The target is the U6 snRNA-associated Sm-like protein LSm5, from Saccharomycetales.

Target sequence: MSLPDVLPLEVIDKTINQPVWIILQSNREFTGTLVGFDDFVNVIIDDAKEYIVNDNGENELVMEHHGRLLLSGGNINMLVPGGKKDI

Starting nanobody, numbered sequentially along the chain: QVQLQESGGGLVQPGGSLRLSCAASGDVYSFREIGWYRQAPGHQRELVAVKKDGEPPEYTESVKGRFTISRDNARKMVYLQMNSLKPEDTAVYYCNALIIRLSGGFRIYDRYWGQGTQVTVSS

In silico complex, binder last:
């Protein structure tokens, strides 16, 4: 049995130059502009904002990153195209 | 690291044609998006034509049917064929591209502008 052809990076590619919301496997989240990626879904985010999710489920801003930030695919739980609505 | 340079502008009579070229140099793997903009004296820079990968080209209304955007990926060139030129087309024309660069296994997307080329349509 062969697996169906998978275009694993198509969703990421379609998100290029758009806002993105990234949820890490920890309690950290990022928003920013997706400007690059590799075959392992390591991603490059421009002008990212870094948040910690508190005990009430609310985002607390901990840092604004100027320029480009590399996020390791191994730490990413979820990548949401379009960003997060209220942040 | 990447530069865009336009050429092919000049003075032309109404009804004439020009072909603008835009050469991309430096670390260019491919074009994700190509476009042409123009700015007439006393006006804001406006979109003329844009072509995104996987989508048909889009043109501002005043140039539809007269202008054609195209590219040559192997030569890293972007083109604008301008036919049936009118005095209202007089402007500085700028090339714009969203360019894919390959670095360390990453696909990196950056937007670049050219320096502009003057097109003057006058009898």
């Amino acid at each position: 049995m062969s697996l169906p052809d998978v275009l694993p990076l198509e969703v990421i590619d379609k998100t290029i130059n758009q806002p993105v919301w990234i949820i890490l496997q920890s309690n950290r989240e990022f928003t920013g502009t997706l400007v690059g990626f590799d075959d392992f879904v390591n991603v490059i985010i421009d002008d990212a904002k870094e948040y910690i999710v508190n005990d009430n489920g609310e985002n607390e801003l901990v840092m604004e990153h100027h320029g480009r930030l590399l996020l390791s695919g191994g730490n990413i739980n979820m990548l949401v195209p379009g960003g997060k609505k209220d942040i | 690291q990447v530069q865009l340079q336009e050429s092919g502008g000049g003075l032309v009579q109404p009804g004439g044609s020009l072909r603008l070229s835009c050469a991309a140099s430096g670390d260019v793997y491919s074009f994700r998006e190509i476009g042409w903009y123009r700015q007439a004296p006393g006006h804001q820079r406006e979109l003329v034509a844009v072509k995104k990968d996987g989508e048909p080209p889009e043109y501002t209304e005043s140039v539809k049917g007269r202008f054609t955007i195209s590219r040559d990926n192997a030569r890293k060139m972007v083109y604008l064929q301008m036919n049936s030129l009118k005095p209202e087309d007089t402007a500085v024309y700028y090339c714009n591209a969203l360019i894919i660069r390959l670095s360390g296994g990453f696909r990196i997307y950056d937007r670049y502008w050219g320096q502009g080329t003057q097109v003057t349509v006058s009898s």

Every structure and binding outcome here comes from computation, and none has been measured.

Does Arg107Ile damage binding to the target? It does; predicted binding suffers badly. In the template, the best design so far and for now the starting nanobody, Arg107 sits in the CDR3 loop. It lies against the target's strand residue Phe37, and their backbones share a hydrogen bond. The mutant has no reliable placement on the target. Isoleucine can make the same backbone bond in principle, so the trouble probably lies in losing arginine's reach or charge.

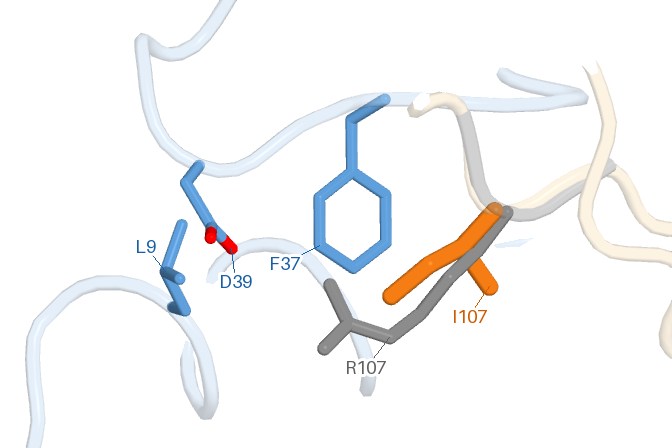
Arg107Ile near target Leu9, Phe37 and Asp39, with the old side chain in gray, the new one in orange and target residues in blue. These views use one predicted model apiece and draw its polar contacts as dashes; the text follows the consensus of the predictions, so the two can differ.

Does Phe106Trp cost us anything in binding? Yes, the predicted loss is large. The nanobody's Phe106, also in CDR3, nestles among target Phe37, Asp38, Asn42, Ile44 and Leu70. With tryptophan there, the model cannot settle on a bound arrangement. Both residues are aromatic, but the larger double ring may not fit a site that suits a plain phenyl group.

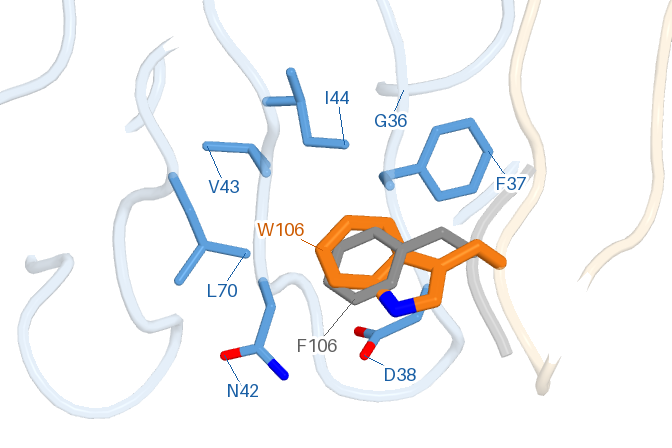
Phe106Trp among target Phe37, Asp38, Asn42, Ile44 and Leu70.

Does the Gly105Ser+Phe106His+Arg107Glu mutant show enhanced affinity over the template? No, its predicted affinity is greatly diminished. Gly105 only grazes target Phe37, Asp38 and Asp39, while its two neighbors make the contacts we have just seen. No dependable complex emerges for the mutant. Histidine makes the ring at 106 more polar, and glutamate brings negative charge toward an acidic stretch of the target, but we cannot separate the three effects.

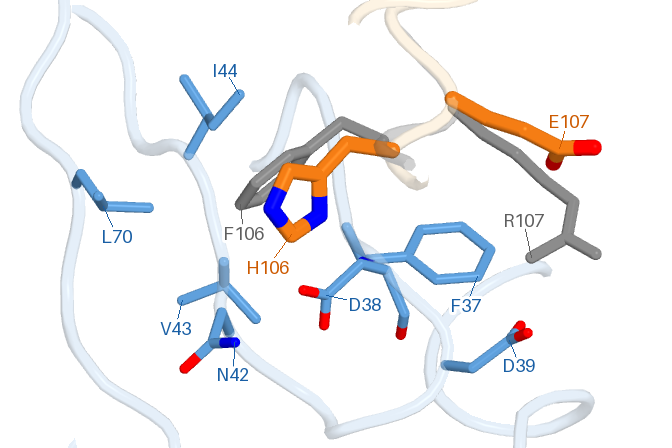
Phe106His and Arg107Glu, overlaid on the template's pose, near target Phe37, Asp38, Asp39 and Ile44.

Does Asp110Glu weaken binding? It doesn't; predicted binding is stable. Asp110 in CDR3 forms a salt bridge with Arg68 on a target strand. Glutamate preserves that bridge and, being one carbon longer, also rests against the arginine. Either acid seems to serve, and with no clear gain the template keeps Asp110.

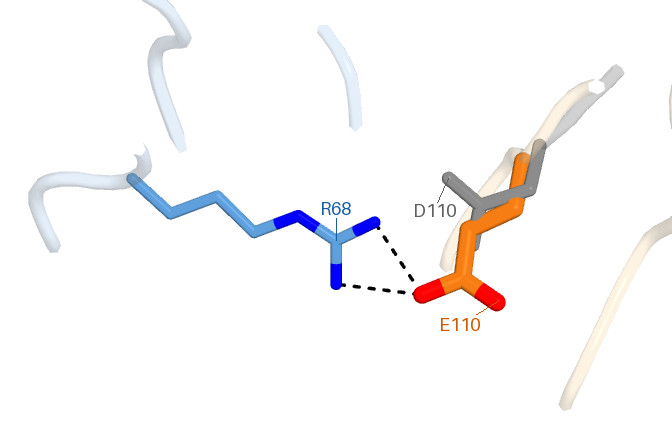
Asp110Glu beside target Arg68.

Is there a price in binding for Tyr109Phe? No, the mutant is predicted to gain binding. Tyr109 in CDR3 hydrogen-bonds to target Asp13, leans on Ile16 and Phe37, and pairs its backbone with that of Val35. Removing the hydroxyl gives up the Asp13 bond, but the other contacts stay and the residue now also presses against Val35. A wholly nonpolar ring may suit these greasy neighbors better, and a hydrogen bond can be worth little when both partners must shed water to form it. This mutant becomes the template.

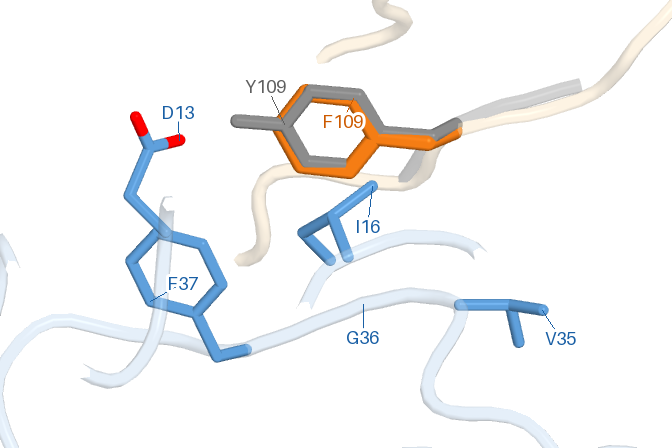
Tyr109Phe with target Asp13, Ile16, Val35 and Phe37.

Does Pro57Ala bind more tightly than the new template? No, the two are comparable in the prediction. Position 57 is in the nanobody's CDR2, and neither proline nor alanine makes lasting contact with the target. Proline's rigidity appears dispensable here, but removing it earns nothing, so the template is unchanged.

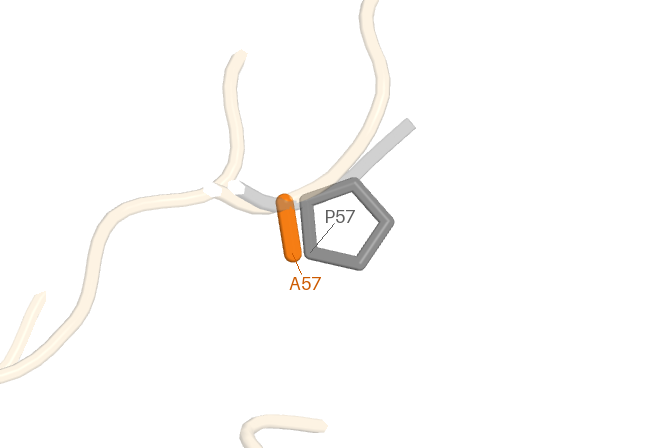
Pro57Ala, with no target residue close enough to draw.

Does Leu98Ser harm binding? It does; modelled binding falls sharply. Leu98, near the start of CDR3, rests on the target's strand residue Asn17, which the shorter serine hardly reaches. Elsewhere, the nanobody's Arg32 picks up contact with target Ile16, while Phe109 loses its side-on contact with Val35. These shifts suggest that leucine's nonpolar bulk helps position the surrounding loops as well as touching the target.

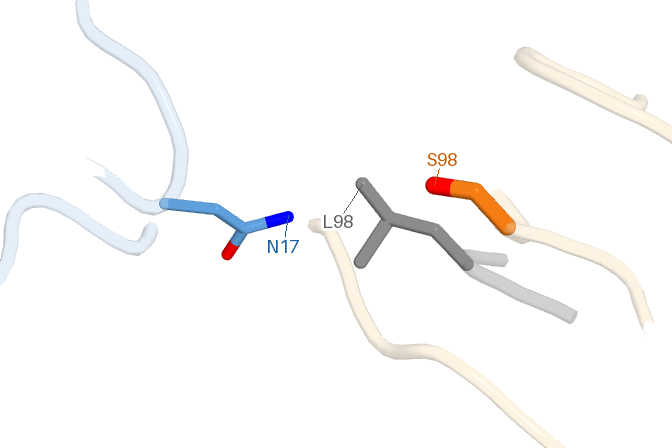
Leu98Ser beside target Asn17.

Does Leu98Lys+Phe106Leu+Phe109Asn cost us any binding? Yes, much of the predicted binding is lost. The template's three nonpolar side chains cover target Asn17, the site around Ile44 and Leu70, and the patch of Ile16, Val35 and Phe37. They give way to a charge, a smaller aliphatic group and a polar amide, and the model finds no convincing way to dock the result. Lost hydrophobic contact is a plausible cause, though no single substitution can be blamed.

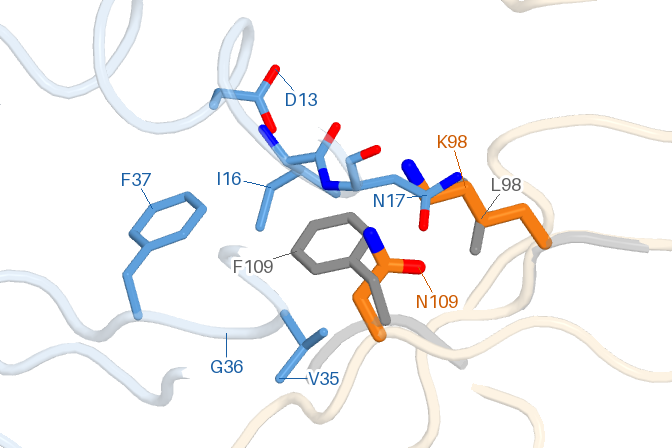
Phe109Asn and Leu98Lys, overlaid on the template's pose, near target Ile16, Asn17, Val35 and Phe37.

Does Phe106Leu+Ile108Lys+Phe109Leu improve affinity over the template? No, computed affinity drops steeply. Ile108, between the two CDR3 phenylalanines, normally lies against target Ile44. The mutant's position on the target is unresolved. The leucines are still hydrophobic but lack the flat faces of the rings, and lysine puts a charge where two nonpolar side chains used to meet. Any of these could be responsible.

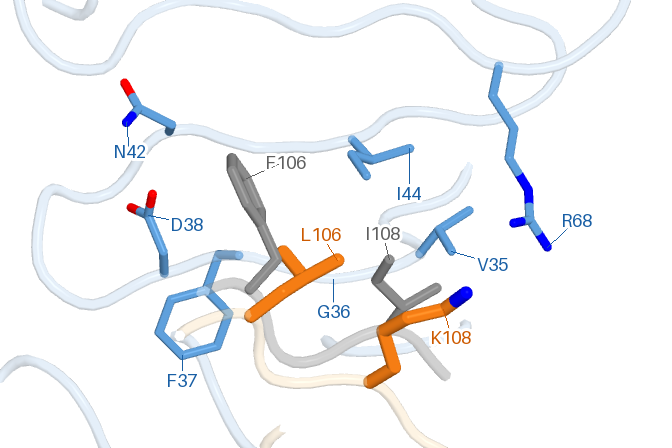
Phe106Leu and Ile108Lys near target Phe37, Asn42, Ile44 and Arg68.

Does Arg107Gly damage binding? It does; the predicted damage is severe, and no trustworthy complex forms. Glycine leaves no side chain to lie against target Phe37, and it loosens a backbone that has to hydrogen-bond to the same residue. Since isoleucine also fares poorly here, nonpolar bulk alone seems insufficient. Arginine's long, positively charged side chain is probably the better match for this acidic part of the target.

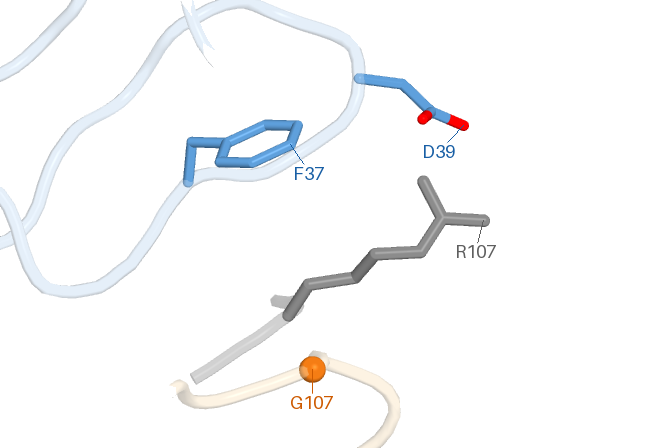
Arg107Gly, overlaid on the template's pose, near target Phe37 and Asp39.

Do we give up any binding with Arg32Leu+Ile108Glu+Phe109Ser? Yes, a great deal, according to the prediction. Arg32 in CDR1 holds the target's helix residue Asp13 through a salt bridge and a hydrogen bond to its backbone. A leucine side chain can offer neither. Meanwhile, glutamate and serine replace the nonpolar groups facing target Ile44 and the Ile16 patch. The mutant has no well-defined binding mode, and the loss may come from any or all of these changes.

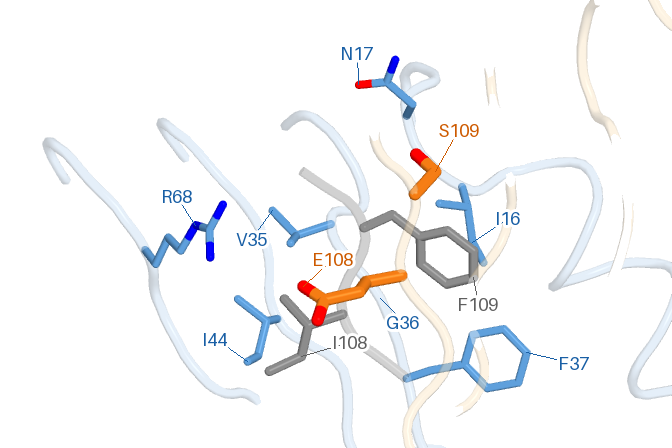
Phe109Ser and Ile108Glu near target Ile16, Val35, Phe37 and Ile44.

Does the Pro57Ala+Ile100Leu+Arg111Lys mutant show enhanced affinity over the template? Yes, predicted affinity is enhanced. Neither position 57 nor the CDR3 position 100 touches the target consistently, before or after, and Lys111 only brushes target Asn17, as Arg111 did. Phe109 even loses its packing against Val35 and Phe37, though it keeps Ile16 and the backbone bond to Val35.

The contacts therefore do not explain the gain. Pro57Ala was neutral alone, and the other two substitutions are not tested separately, so the credit belongs to the set. All three join Phe109 in the new template.

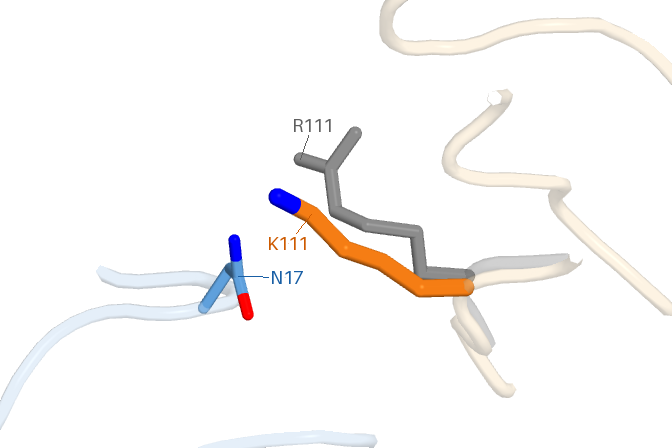
Arg111Lys beside target Asn17.

Does Arg32Lys+Leu98Lys+Phe109Asn hurt binding? It does; predicted binding suffers heavily, although the mutant still docks. Lys32 retains both bonds to target Asp13 and adds contact with Ile16, as does the nanobody's Leu100. Asn109 touches Ile16 and Val35, keeps the backbone pairing, and gains a backbone hydrogen bond to target Arg68.

The clearest loss is at Lys98, which scarcely meets Asn17. That echoes Leu98Ser, but the missing ring at 109 or the swap at 32 could matter too. New contacts evidently need not add up to a better design.

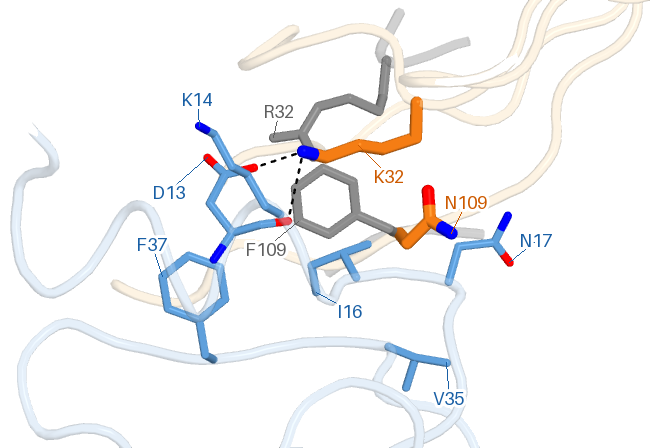
Phe109Asn and Arg32Lys with target Asp13, Ile16, Val35 and Phe37.

Does Ile108Ser cost us anything? Yes, the modelled loss of binding is large. The template's isoleucine meets target Ile44, and with serine in its place the nanobody has no credible position on the target. This time the substitution stands alone, so we can say that position 108 matters. It probably needs a sizable nonpolar side chain, which also fits the poor results for the mutants carrying lysine or glutamate there.

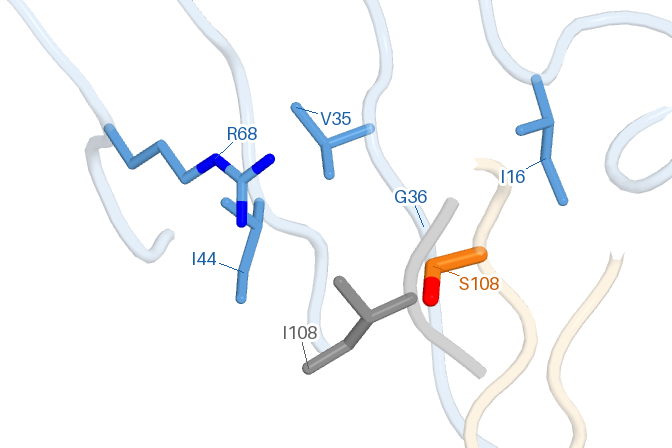
Ile108Ser near target Val35, Ile44 and Arg68.

Does Arg107Thr+Asp110Tyr+Lys111Pro bind better than the template? No, predicted affinity is far lower, and the bound arrangement is uncertain. In this template, Arg107 makes a salt bridge with the target's loop residue Asp39 as well as its contacts with Phe37. Threonine cannot make that bridge, nor can tyrosine replace the one between Asp110 and target Arg68. Proline at 111, where lysine lightly touched Asn17, may also distort the loop. The earlier results at 107 suggest that losing arginine could be enough, but this mutant does not isolate it.

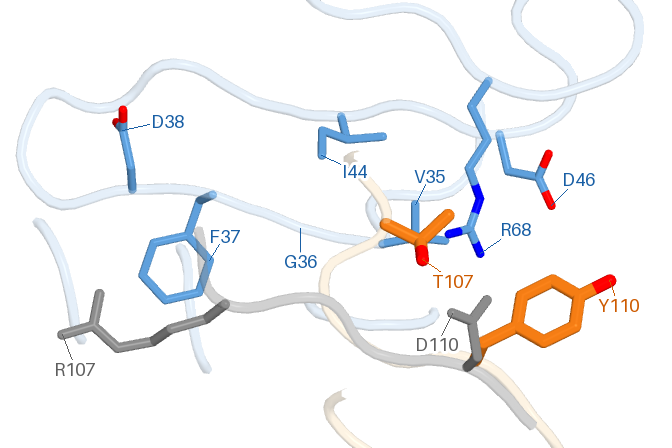
Arg107Thr and Asp110Tyr, overlaid on the template's pose, near target Phe37, Asp38 and Arg68.

Does Leu98Ser damage binding when made in the current template? It does; predicted binding again falls a long way. As before, leucine's contact with target Asn17 dwindles to a faint touch, but now no other contacts change. Seeing the same result in two backgrounds strengthens the case for leucine and suggests that the earlier shifts at Arg32 and Phe109 were not the main cause.

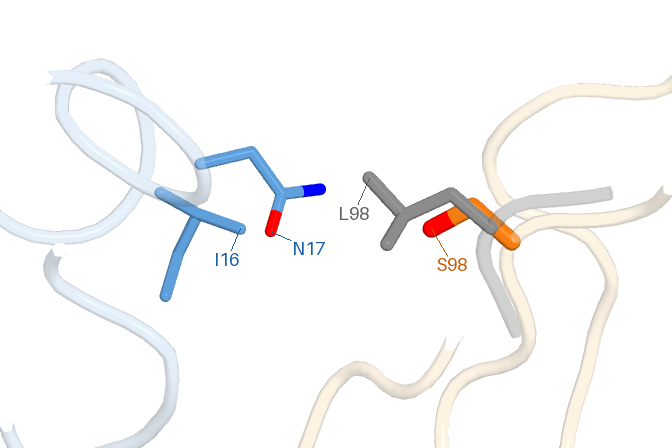
Leu98Ser near target Ile16 and Asn17.

Is any binding sacrificed with Arg32His+Phe106Asn+Asp110Tyr? Yes, the prediction shows a major loss, with no settled complex. Histidine is shorter than arginine and mostly uncharged, making it a poor partner for target Asp13. Asparagine removes the ring that sat by Phe37, Ile44 and Leu70, and tyrosine removes the charge that paired with Arg68. With all of these disturbed at once, we cannot tell which matters most.

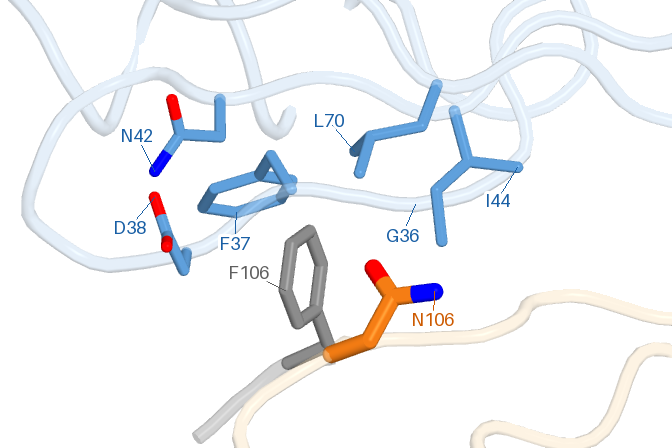
Phe106Asn, overlaid on the template's pose, among target Phe37, Asp38, Asn42, Ile44 and Leu70.

Does the Val28Ile mutant show enhanced affinity over the template? No, computed affinity is comparable. This CDR1 position stays clear of regular contact with the target with either residue, so the extra carbon probably has little to act on. The template keeps Val28.

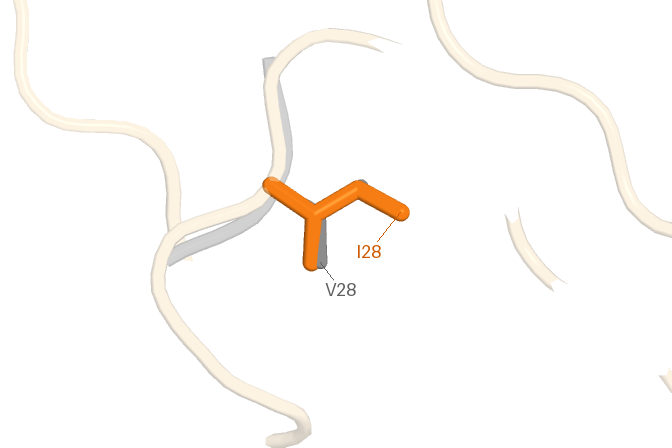
Val28Ile, with no target residue near enough to draw.

Does Arg32Tyr weaken binding? It does; predicted binding is worse, though the drop is milder than the others we have seen. Tyrosine still hydrogen-bonds to the backbone of target Asp13 and adds contact with Ile16, while the nanobody's Phe109 regains contact with Phe37. The salt bridge to Asp13 is gone, however. The added packing apparently does not make up for the positive charge, and Arg32 stays.

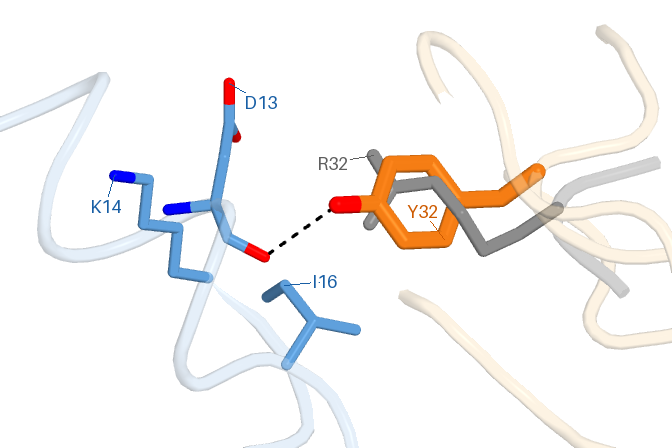
Arg32Tyr with target Asp13, Lys14 and Ile16.

The best design overall carries Pro57Ala+Ile100Leu+Tyr109Phe+Arg111Lys. Its predicted binding is far better than that of the starting nanobody, though the modelled interface is only moderately confident.

Final sequence: QVQLQESGGGLVQPGGSLRLSCAASGDVYSFREIGWYRQAPGHQRELVAVKKDGEPAEYTESVKGRFTISRDNARKMVYLQMNSLKPEDTAVYYCNALILRLSGGFRIFDKYWGQGTQVTVSS

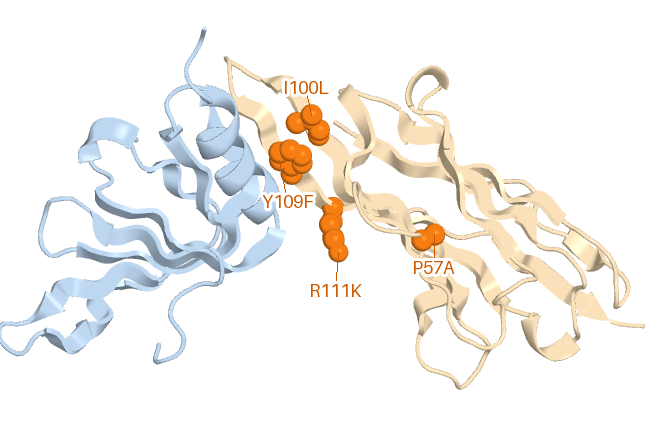
The whole final complex, with the target in pale blue, the nanobody in pale orange and the side chains that differ from the start as orange spheres.

So what does LSm5 want from a binder? The predictions favor a CDR3 that runs along the target's strand, making backbone hydrogen bonds from position 107 to Phe37 and from 109 to Val35, and that covers the nearby surface with well-fitted nonpolar side chains. That means phenylalanine at 106 for the site around target Phe37, Ile44 and Leu70, isoleucine at 108 against Ile44, phenylalanine in preference to tyrosine at 109 by Ile16, and leucine at 98 against Asn17.

Around this core, they favor complementary charges: arginine at 32 for target Asp13, arginine at 107 for Phe37 and Asp39, and either acid at 110 for Arg68. The nanobody's Arg101 remains close to the like-charged target Arg68, and whether changing it would help is untested. Positions 28 and 57 tolerate the modest changes tried, while Leu100 and Lys111 are supported only together with Ala57.

The predictions argue against enlarging the ring at 106, putting a small polar residue at 98 or 108, and giving up the arginine at 32 or 107 for an uncharged residue. Every mutant that changes several of the main contact positions at once is also predicted to bind far worse.